# Designing a minibinder against UPF0235 protein SAMN02745218_01748

The starting design is a 65-residue helical minibinder that rests its first and third helices on the bacterial UPF0235 protein SAMN02745218_01748.

Target: MVFLREEKEAVVFKVRVQPRAARNELAGLHEDALKIRLTAPPVEGEANEALRVFLARLLGVPRSQVEIAAGQKGRSKLIRVKGIAAGRILSLLETTTGARNNG

Starting binder: QSVSSLLFEFMLDIKEGRLPSEEEIRRRYDALMRQADTPEAREDVRFWYEEALEKLRKKQEEQQQ

Co-folded model of the target and the binder:
Amino acid sequence: MVFLREEKEAVVFKVRVQPRAARNELAGLHEDALKIRLTAPPVEGEANEALRVFLARLLGVPRSQVEIAAGQKGRSKLIRVKGIAAGRILSLLETTTGARNNG
Amino acid sequence: QSVSSLLFEFMLDIKEGRLPSEEEIRRRYDALMRQADTPEAREDVRFWYEEALEKLRKKQEEQQQ
């Protein structure tokens, strides 16, 4: 069950970052947060920029519409994306969940 | 409830500007640190704590202007 909150023309959701991964990817859920693997090291500026770029590409929005609303440091982050609805996030989870089938 | 789950709830308070008193922030910090059992979890709690205090301080400055 993913955390999603709609605001005026934006959606807010939770992300849990796994740094130093082999590739950038959405890896399903960690509890109610999107689990996102990033190749970037866990250095605040680099990891946050890599996350914003990855999410912008994944969601089809400009990078400027992706904001880290809380959790600038650390692996647990609240993300706010302008110009999409909660359904966009849900659709991504349906298509990427269990990319690796197993449990 | 896991440390990670609790931290997300408290981070939502930061985003919404629903900041508790400094004393309550410290109580949450102490409780989360007692529950955290890995260096990574403790680091997450410290980052939240720093951000919460910073935002509280900024909110107080805005009210004085």

On helix 1, binder Phe8, Met11 and Leu12 cover target strand residues including Lys14, Ala70 and Leu78. Helix 3 lies along the target's Gly71 to Arg75 stretch, with binder Asp44 pairing with target Arg16 and Arg75. All structures and binding effects here come from computation rather than measurement. Substitutions are always in the binder, and each round is compared with the current lead, initially the starting design.

## Round 1: Phe8His, Leu12Phe, Phe47Met, Glu51Met

Phe8 contacts target Lys14, Ala33, Ser76 and Lys77, and Leu12 touches target Leu78. Phe47 covers target Lys73 and Gly74, while Glu51 hydrogen-bonds to the target's Gly71 backbone.

This variant is predicted to underperform the current lead. It has no reliable placement, so no single substitution can be blamed.

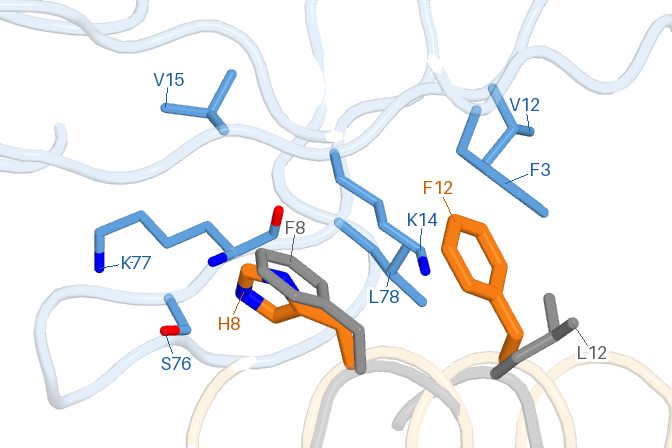
Phe8His and Leu12Phe overlaid on the lead's pose near target Lys14 and Leu78, with old side chains gray, new ones orange and target residues blue. Dashes in these pictures mark polar contacts in a single prediction; a bond that most other predictions lack is treated as absent in the text.

## Round 2: Phe8Leu, Glu40Asp, Asp44Glu, Phe47Met

Both interface phenylalanines change, along with Glu40, which touches target Arg75, and Asp44, which pairs with target Arg16 and Arg75.

The set leaves a weaker predicted binder, with an uncertain pose. Charge is conserved, so lost aromatic surface or altered acid reach may be responsible.

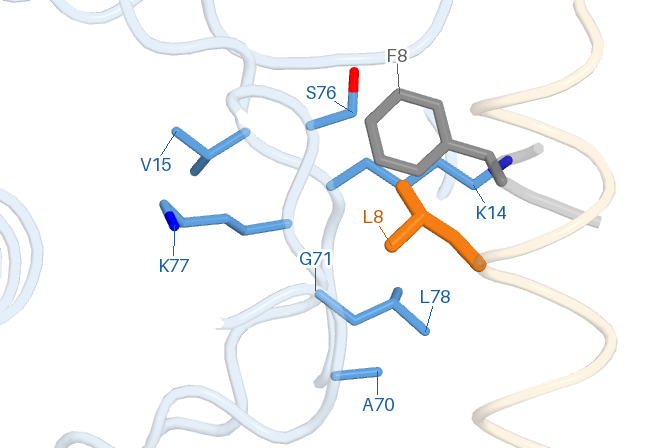
Phe8Leu near target Lys14, Ser76, Lys77 and Leu78.

## Round 3: Glu16Asn, Trp48Ala

Glu16 forms a salt bridge with target Arg5 but also sits near the like-charged target Glu7. Trp48 has no lasting target contact.

The computed verdict is probably a gain in affinity, and both substitutions carry forward. Neither new residue holds a contact, but binder Ser4 gains a hydrogen bond to target Glu31, and binder Phe8 reaches target Leu78. Relieved repulsion is plausible, though removing the bulky tryptophan could also matter.

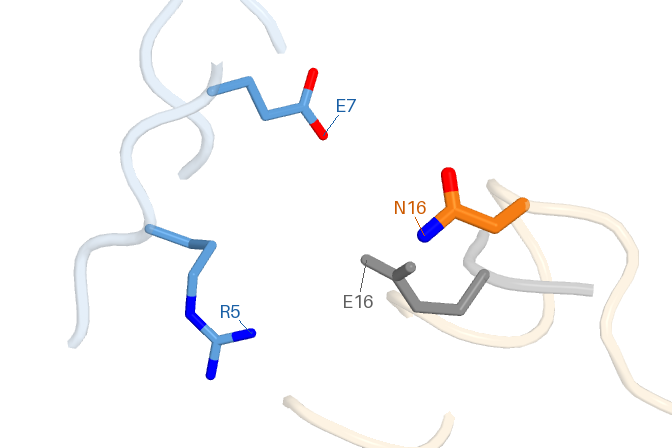
Glu16Asn beside target Arg5 and Glu7.

## Round 4: Leu12His, Glu51Arg

Leu12 rests on target Leu78. Glu51 touches target Ala70 and hydrogen-bonds to the backbone of target Gly71 and Gln72.

Predicted target engagement is greatly reduced, and no dependable pose emerges. Histidine may suit the nonpolar patch poorly, and arginine cannot accept hydrogen bonds as glutamate does.

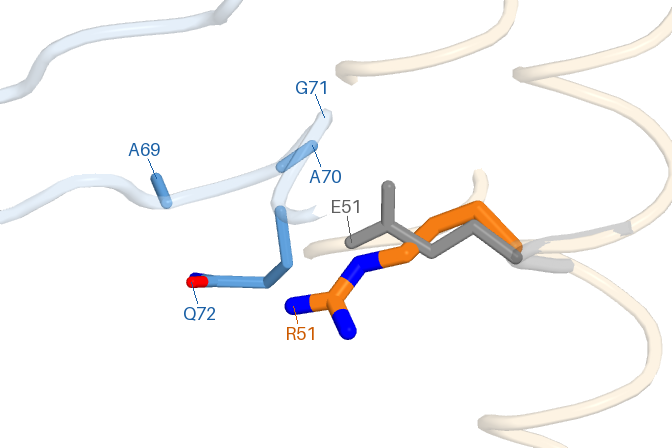
Glu51Arg overlaid on the lead's pose near target Ala70, Gly71 and Gln72.

## Round 5: Phe8Tyr

Phe8 now nestles against target Phe3, Lys14 and Leu78.

With tyrosine, the binder is expected to underperform the current lead. Tyr8 keeps target Lys14 and hydrogen-bonds to the target's Val15 backbone, but loses Phe3 and Leu78. Binder Met11 also leaves target Leu78. Accommodating the hydroxyl seems to cost more in nonpolar packing than the bond returns.

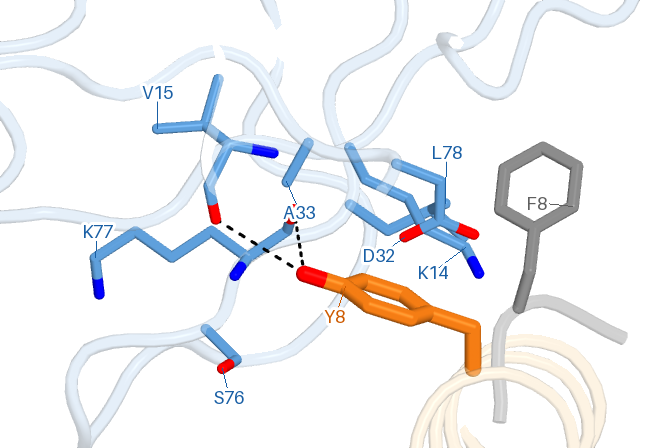
Phe8Tyr among target Lys14, Val15 and Leu78.

## Round 6: Phe8Leu, Glu9Gln, Lys15Gln, Phe47Met

Alongside the two phenylalanines, this round changes Glu9, which grazes target Arg5, and Lys15, which pairs with target Glu7 and touches target Ala69 and Leu78.

These leave a much weaker predicted binder, with no convincing placement. Phe8Leu and Phe47Met recur from round 2, casting suspicion on them without isolating either.

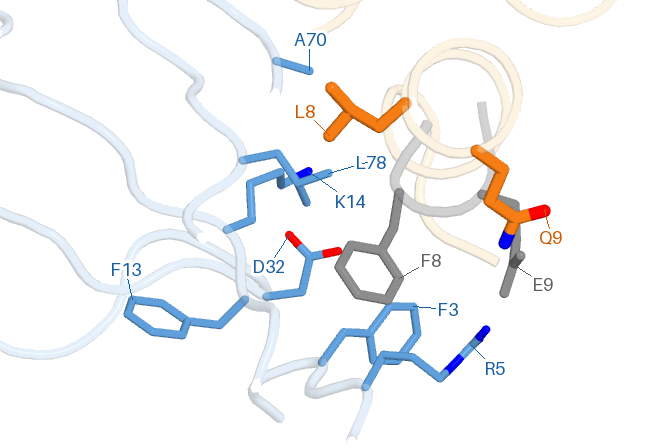
Phe8Leu and Glu9Gln overlaid on the lead's pose near target Phe3, Arg5 and Lys14.

## Round 7: Ser5Ala

Ser5, early in helix 1, makes no consistent target contact.

The modelled result is probably a large gain in affinity, and Ser5Ala joins the lead. Ala5 sits against target Phe3, and its backbone hydrogen-bonds to target Asp32, although binder Glu51 loses its bond to target Gln72. A methyl group likely suits the aromatic ring better than a hydroxyl, and alanine also favors helix formation.

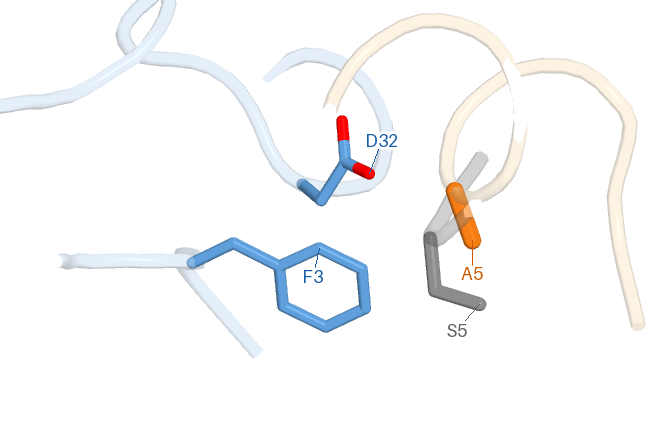
Ser5Ala beside target Phe3 and Asp32.

## Round 8: Ser4Asn

Ser4 hydrogen-bonds to target Lys14, Glu31 and Asp32.

Computed engagement falls sharply relative to the current lead. The pose shifts, Asn4 only brushes target Ser76, and binder Ala5 and Phe8 both lose target Phe3. In this setting, the larger amide apparently cannot reproduce serine's compact network.

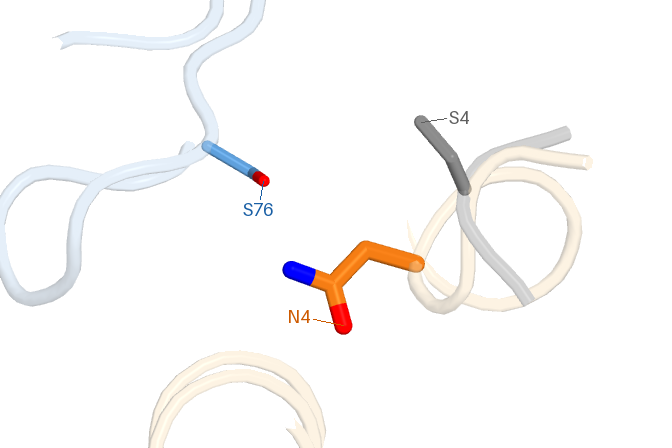
Ser4Asn near target Ser76, with the earlier binder overlaid on the new pose.

## Round 9: Ala5Lys, Glu40Lys, Phe47Val, Glu51Lys

Ala5 touches target Phe3, and Glu40 grazes target Arg16. Phe47 and Glu51 line the target's Ala70 to Gly74 stretch.

This variant is predicted to underperform the lead by a wide margin, and its position is unresolved. Adding lysines against an already basic surface may cause repulsion, though the smaller Val47 could contribute.

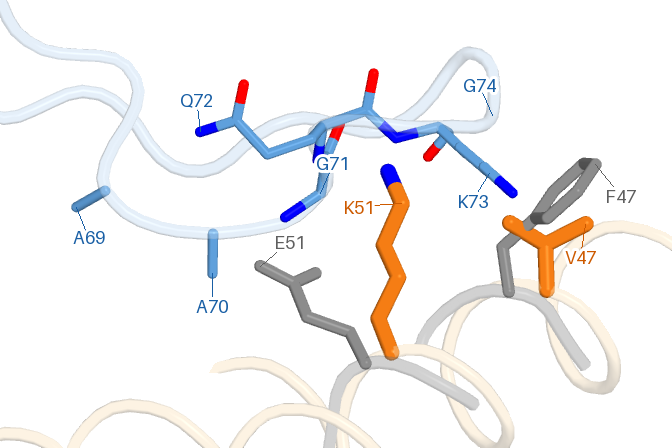
Glu51Lys and Phe47Val overlaid on the lead's pose near target Gly71, Lys73 and Gly74.

## Round 10: Ser4Thr, Ala5Val, Glu9Asn, Glu51Arg

Ser4 and Ala5 meet target Phe3, Lys14, Glu31 and Asp32 between them. Glu9 now forms a salt bridge with target Arg5, and Glu51 binds the target's Gly71 backbone.

The changes leave a far weaker predicted binder that lacks a trustworthy pose. Branched side chains may crowd the start of helix 1, but the loss of both acids is another possible cause.

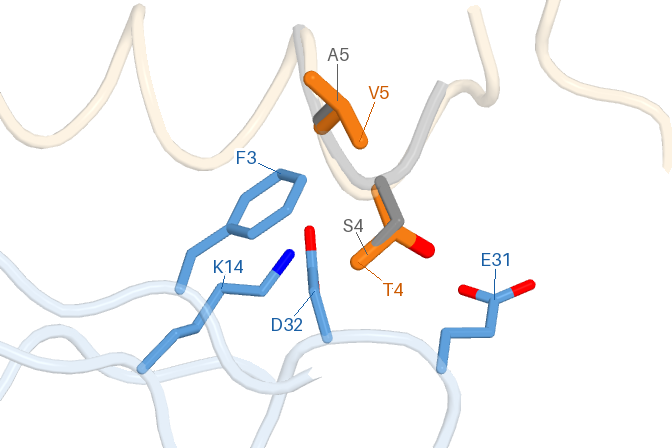
Ser4Thr and Ala5Val overlaid on the lead's pose near target Phe3, Lys14, Glu31 and Asp32.

## Round 11: Glu9Asp, Leu12Val

Both original residues contact target Arg5, and Leu12 also touches target Leu78.

The prediction is probably a large loss in affinity. Asp9 makes no stable contact, Val12 keeps only target Leu78, and binder Ser4 loses its bonds to target Lys14 and Asp32. The shorter side chains appear unable to reach the arginine, so conserving chemical class is not enough here.

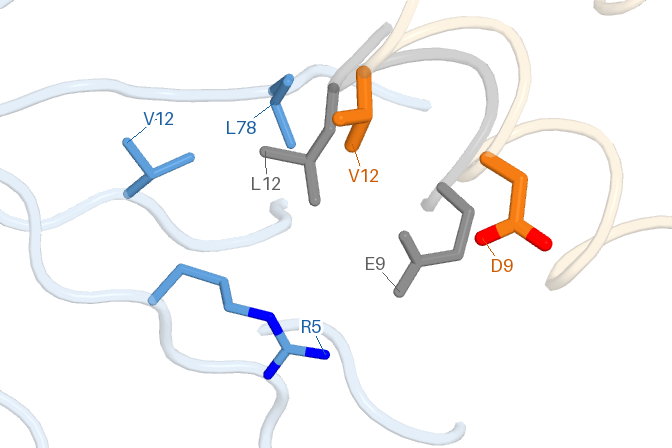
Leu12Val and Glu9Asp near target Arg5, Val12 and Leu78.

## Round 12: Ser4Ala, Phe8Leu, Met11Ile, Glu51Asn

Ser4 and Glu51 supply hydrogen bonds. Phe8 contacts target Phe3, Phe13, Lys14 and Leu78, while Met11 covers target Ala70, Lys77 and Leu78.

Modelled engagement is greatly reduced, with no settled pose. Polar anchors and central packing change together, so their effects cannot be separated.

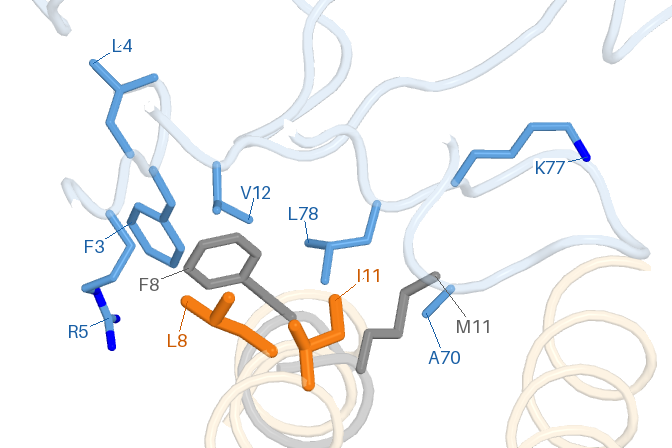
Phe8Leu and Met11Ile overlaid on the lead's pose near target Phe3, Ala70, Lys77 and Leu78.

## Round 13: Lys55Arg

Lys55, on helix 3, has no persistent target contact.

With arginine, the binder is predicted to outperform the current lead, and the substitution is kept. Arg55 hydrogen-bonds to the target's Ala69 backbone, and binder Phe8 gains contact with target Arg5. The guanidinium group's reach and multiple donors probably help it find a backbone carbonyl.

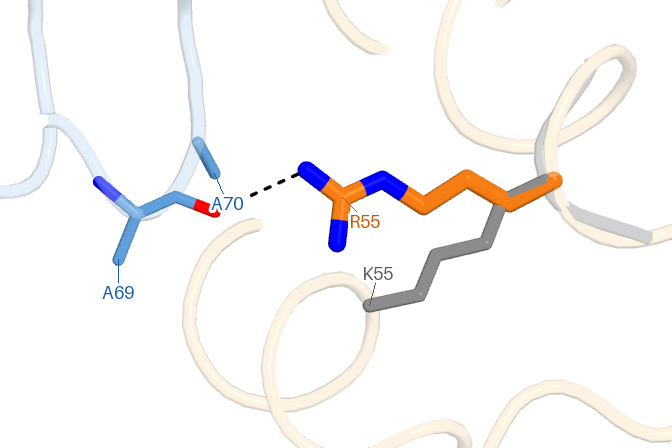
Lys55Arg beside target Ala69 and Ala70.

## Round 14: Phe47Asp

Phe47 lies across target Lys73 and Gly74.

Aspartate leaves a weaker predicted binder. Asp47 touches only target Gly74, and although binder Glu54 picks up a salt bridge with target Lys73, binder Leu12 loses target Arg5. The loop seems to prefer a broad ring at this position to a short, charged side chain.

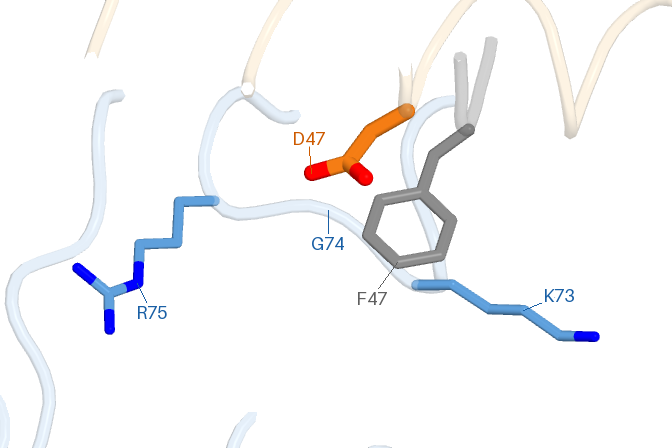
Phe47Asp near target Lys73, Gly74 and Arg75.

## Round 15: Ser4Asn, Arg55His

Ser4 bonds to target Lys14, Glu31 and Asp32, and Arg55 to the target's Ala69 backbone.

The computed reading is probably a large loss in affinity. Asn4 merely skims target His30, Glu31 and Ser76, and His55 holds no contact, perhaps being too short. Binder Ala5 and Phe8 again lose target Phe3, echoing round 8.

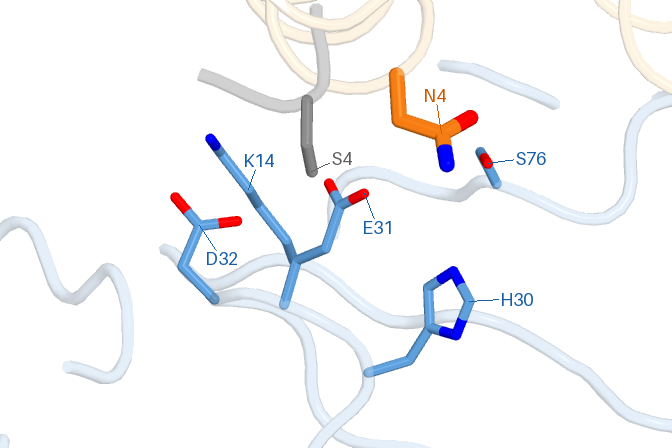
Ser4Asn near target His30, Glu31 and Ser76.

## Round 16: Ser4Asn, Lys15Ala, Ala41Lys, Glu62Ala

Ser4 holds the same network. Lys15 pairs with target Glu7 and touches target Val12, Ala69 and Leu78, but lies near the like-charged target Arg80. Ala41 and Glu62 make no regular target contact.

Predicted engagement improves on the current lead, and all four substitutions carry forward. Asn4 now touches target Phe3 and Asp32 and hydrogen-bonds to target Glu31, which also forms a salt bridge with binder Lys41. Ala15 keeps target Ala69, binder Asn16 bonds to target Arg80, and Ala62 stays uninvolved.

The new salt bridge and reduced repulsion may explain the gain, but no substitution is isolated. Asparagine's effect at position 4 appears to depend on the accompanying changes.

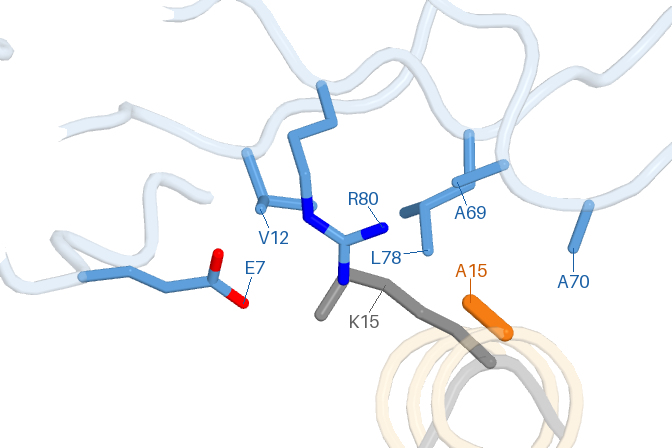
Lys15Ala near target Glu7, Ala69, Leu78 and Arg80.

## The final design and what the target favors

The round 16 design is the best overall, with a confidently modelled interface and far better predicted binding than the start. It carries Ser4Asn, Ser5Ala, Lys15Ala, Glu16Asn, Ala41Lys, Trp48Ala, Lys55Arg and Glu62Ala.

Final binder: QSVNALLFEFMLDIANGRLPSEEEIRRRYDALMRQADTPEKREDVRFAYEEALERLRKKQEAQQQ

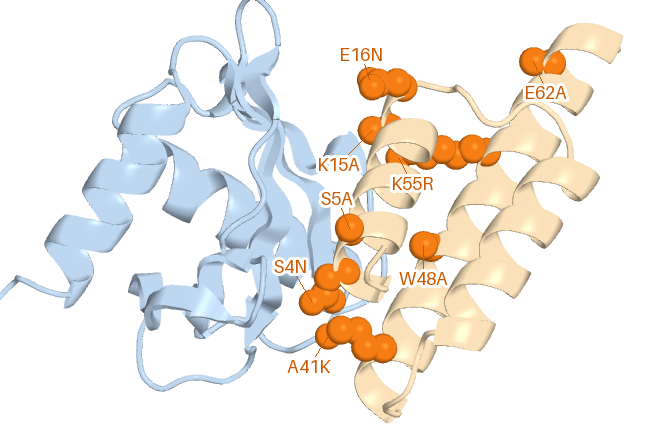
The final complex, with the target pale blue, the binder pale orange and side chains that differ from the start as orange spheres.

On helix 1, the predictions favor a nonpolar center: Ala5 against target Phe3, Phe8 between target Phe3, Lys14 and Leu78, and Met11 and Leu12 over target Leu78. Binder Glu9 supplies the reach to target Arg5. Position 4 suits a small hydrogen-bonding residue, with asparagine favored only alongside the round 16 changes.

On helix 3, they favor the ring of Phe47 on the target's Lys73 and Gly74, with Glu51 and Arg55 bonding to target backbone. Binder Glu40 and Asp44 pair with target Arg16, and binder Lys41 with target Glu31, though these pairs are not tested alone.

The clearest things to avoid are tyrosine at binder position 8, aspartate at 47 and Ser4Asn on its own. Combined substitutions also argue, less directly, against shortening positions 9 and 12 or making position 51 positive.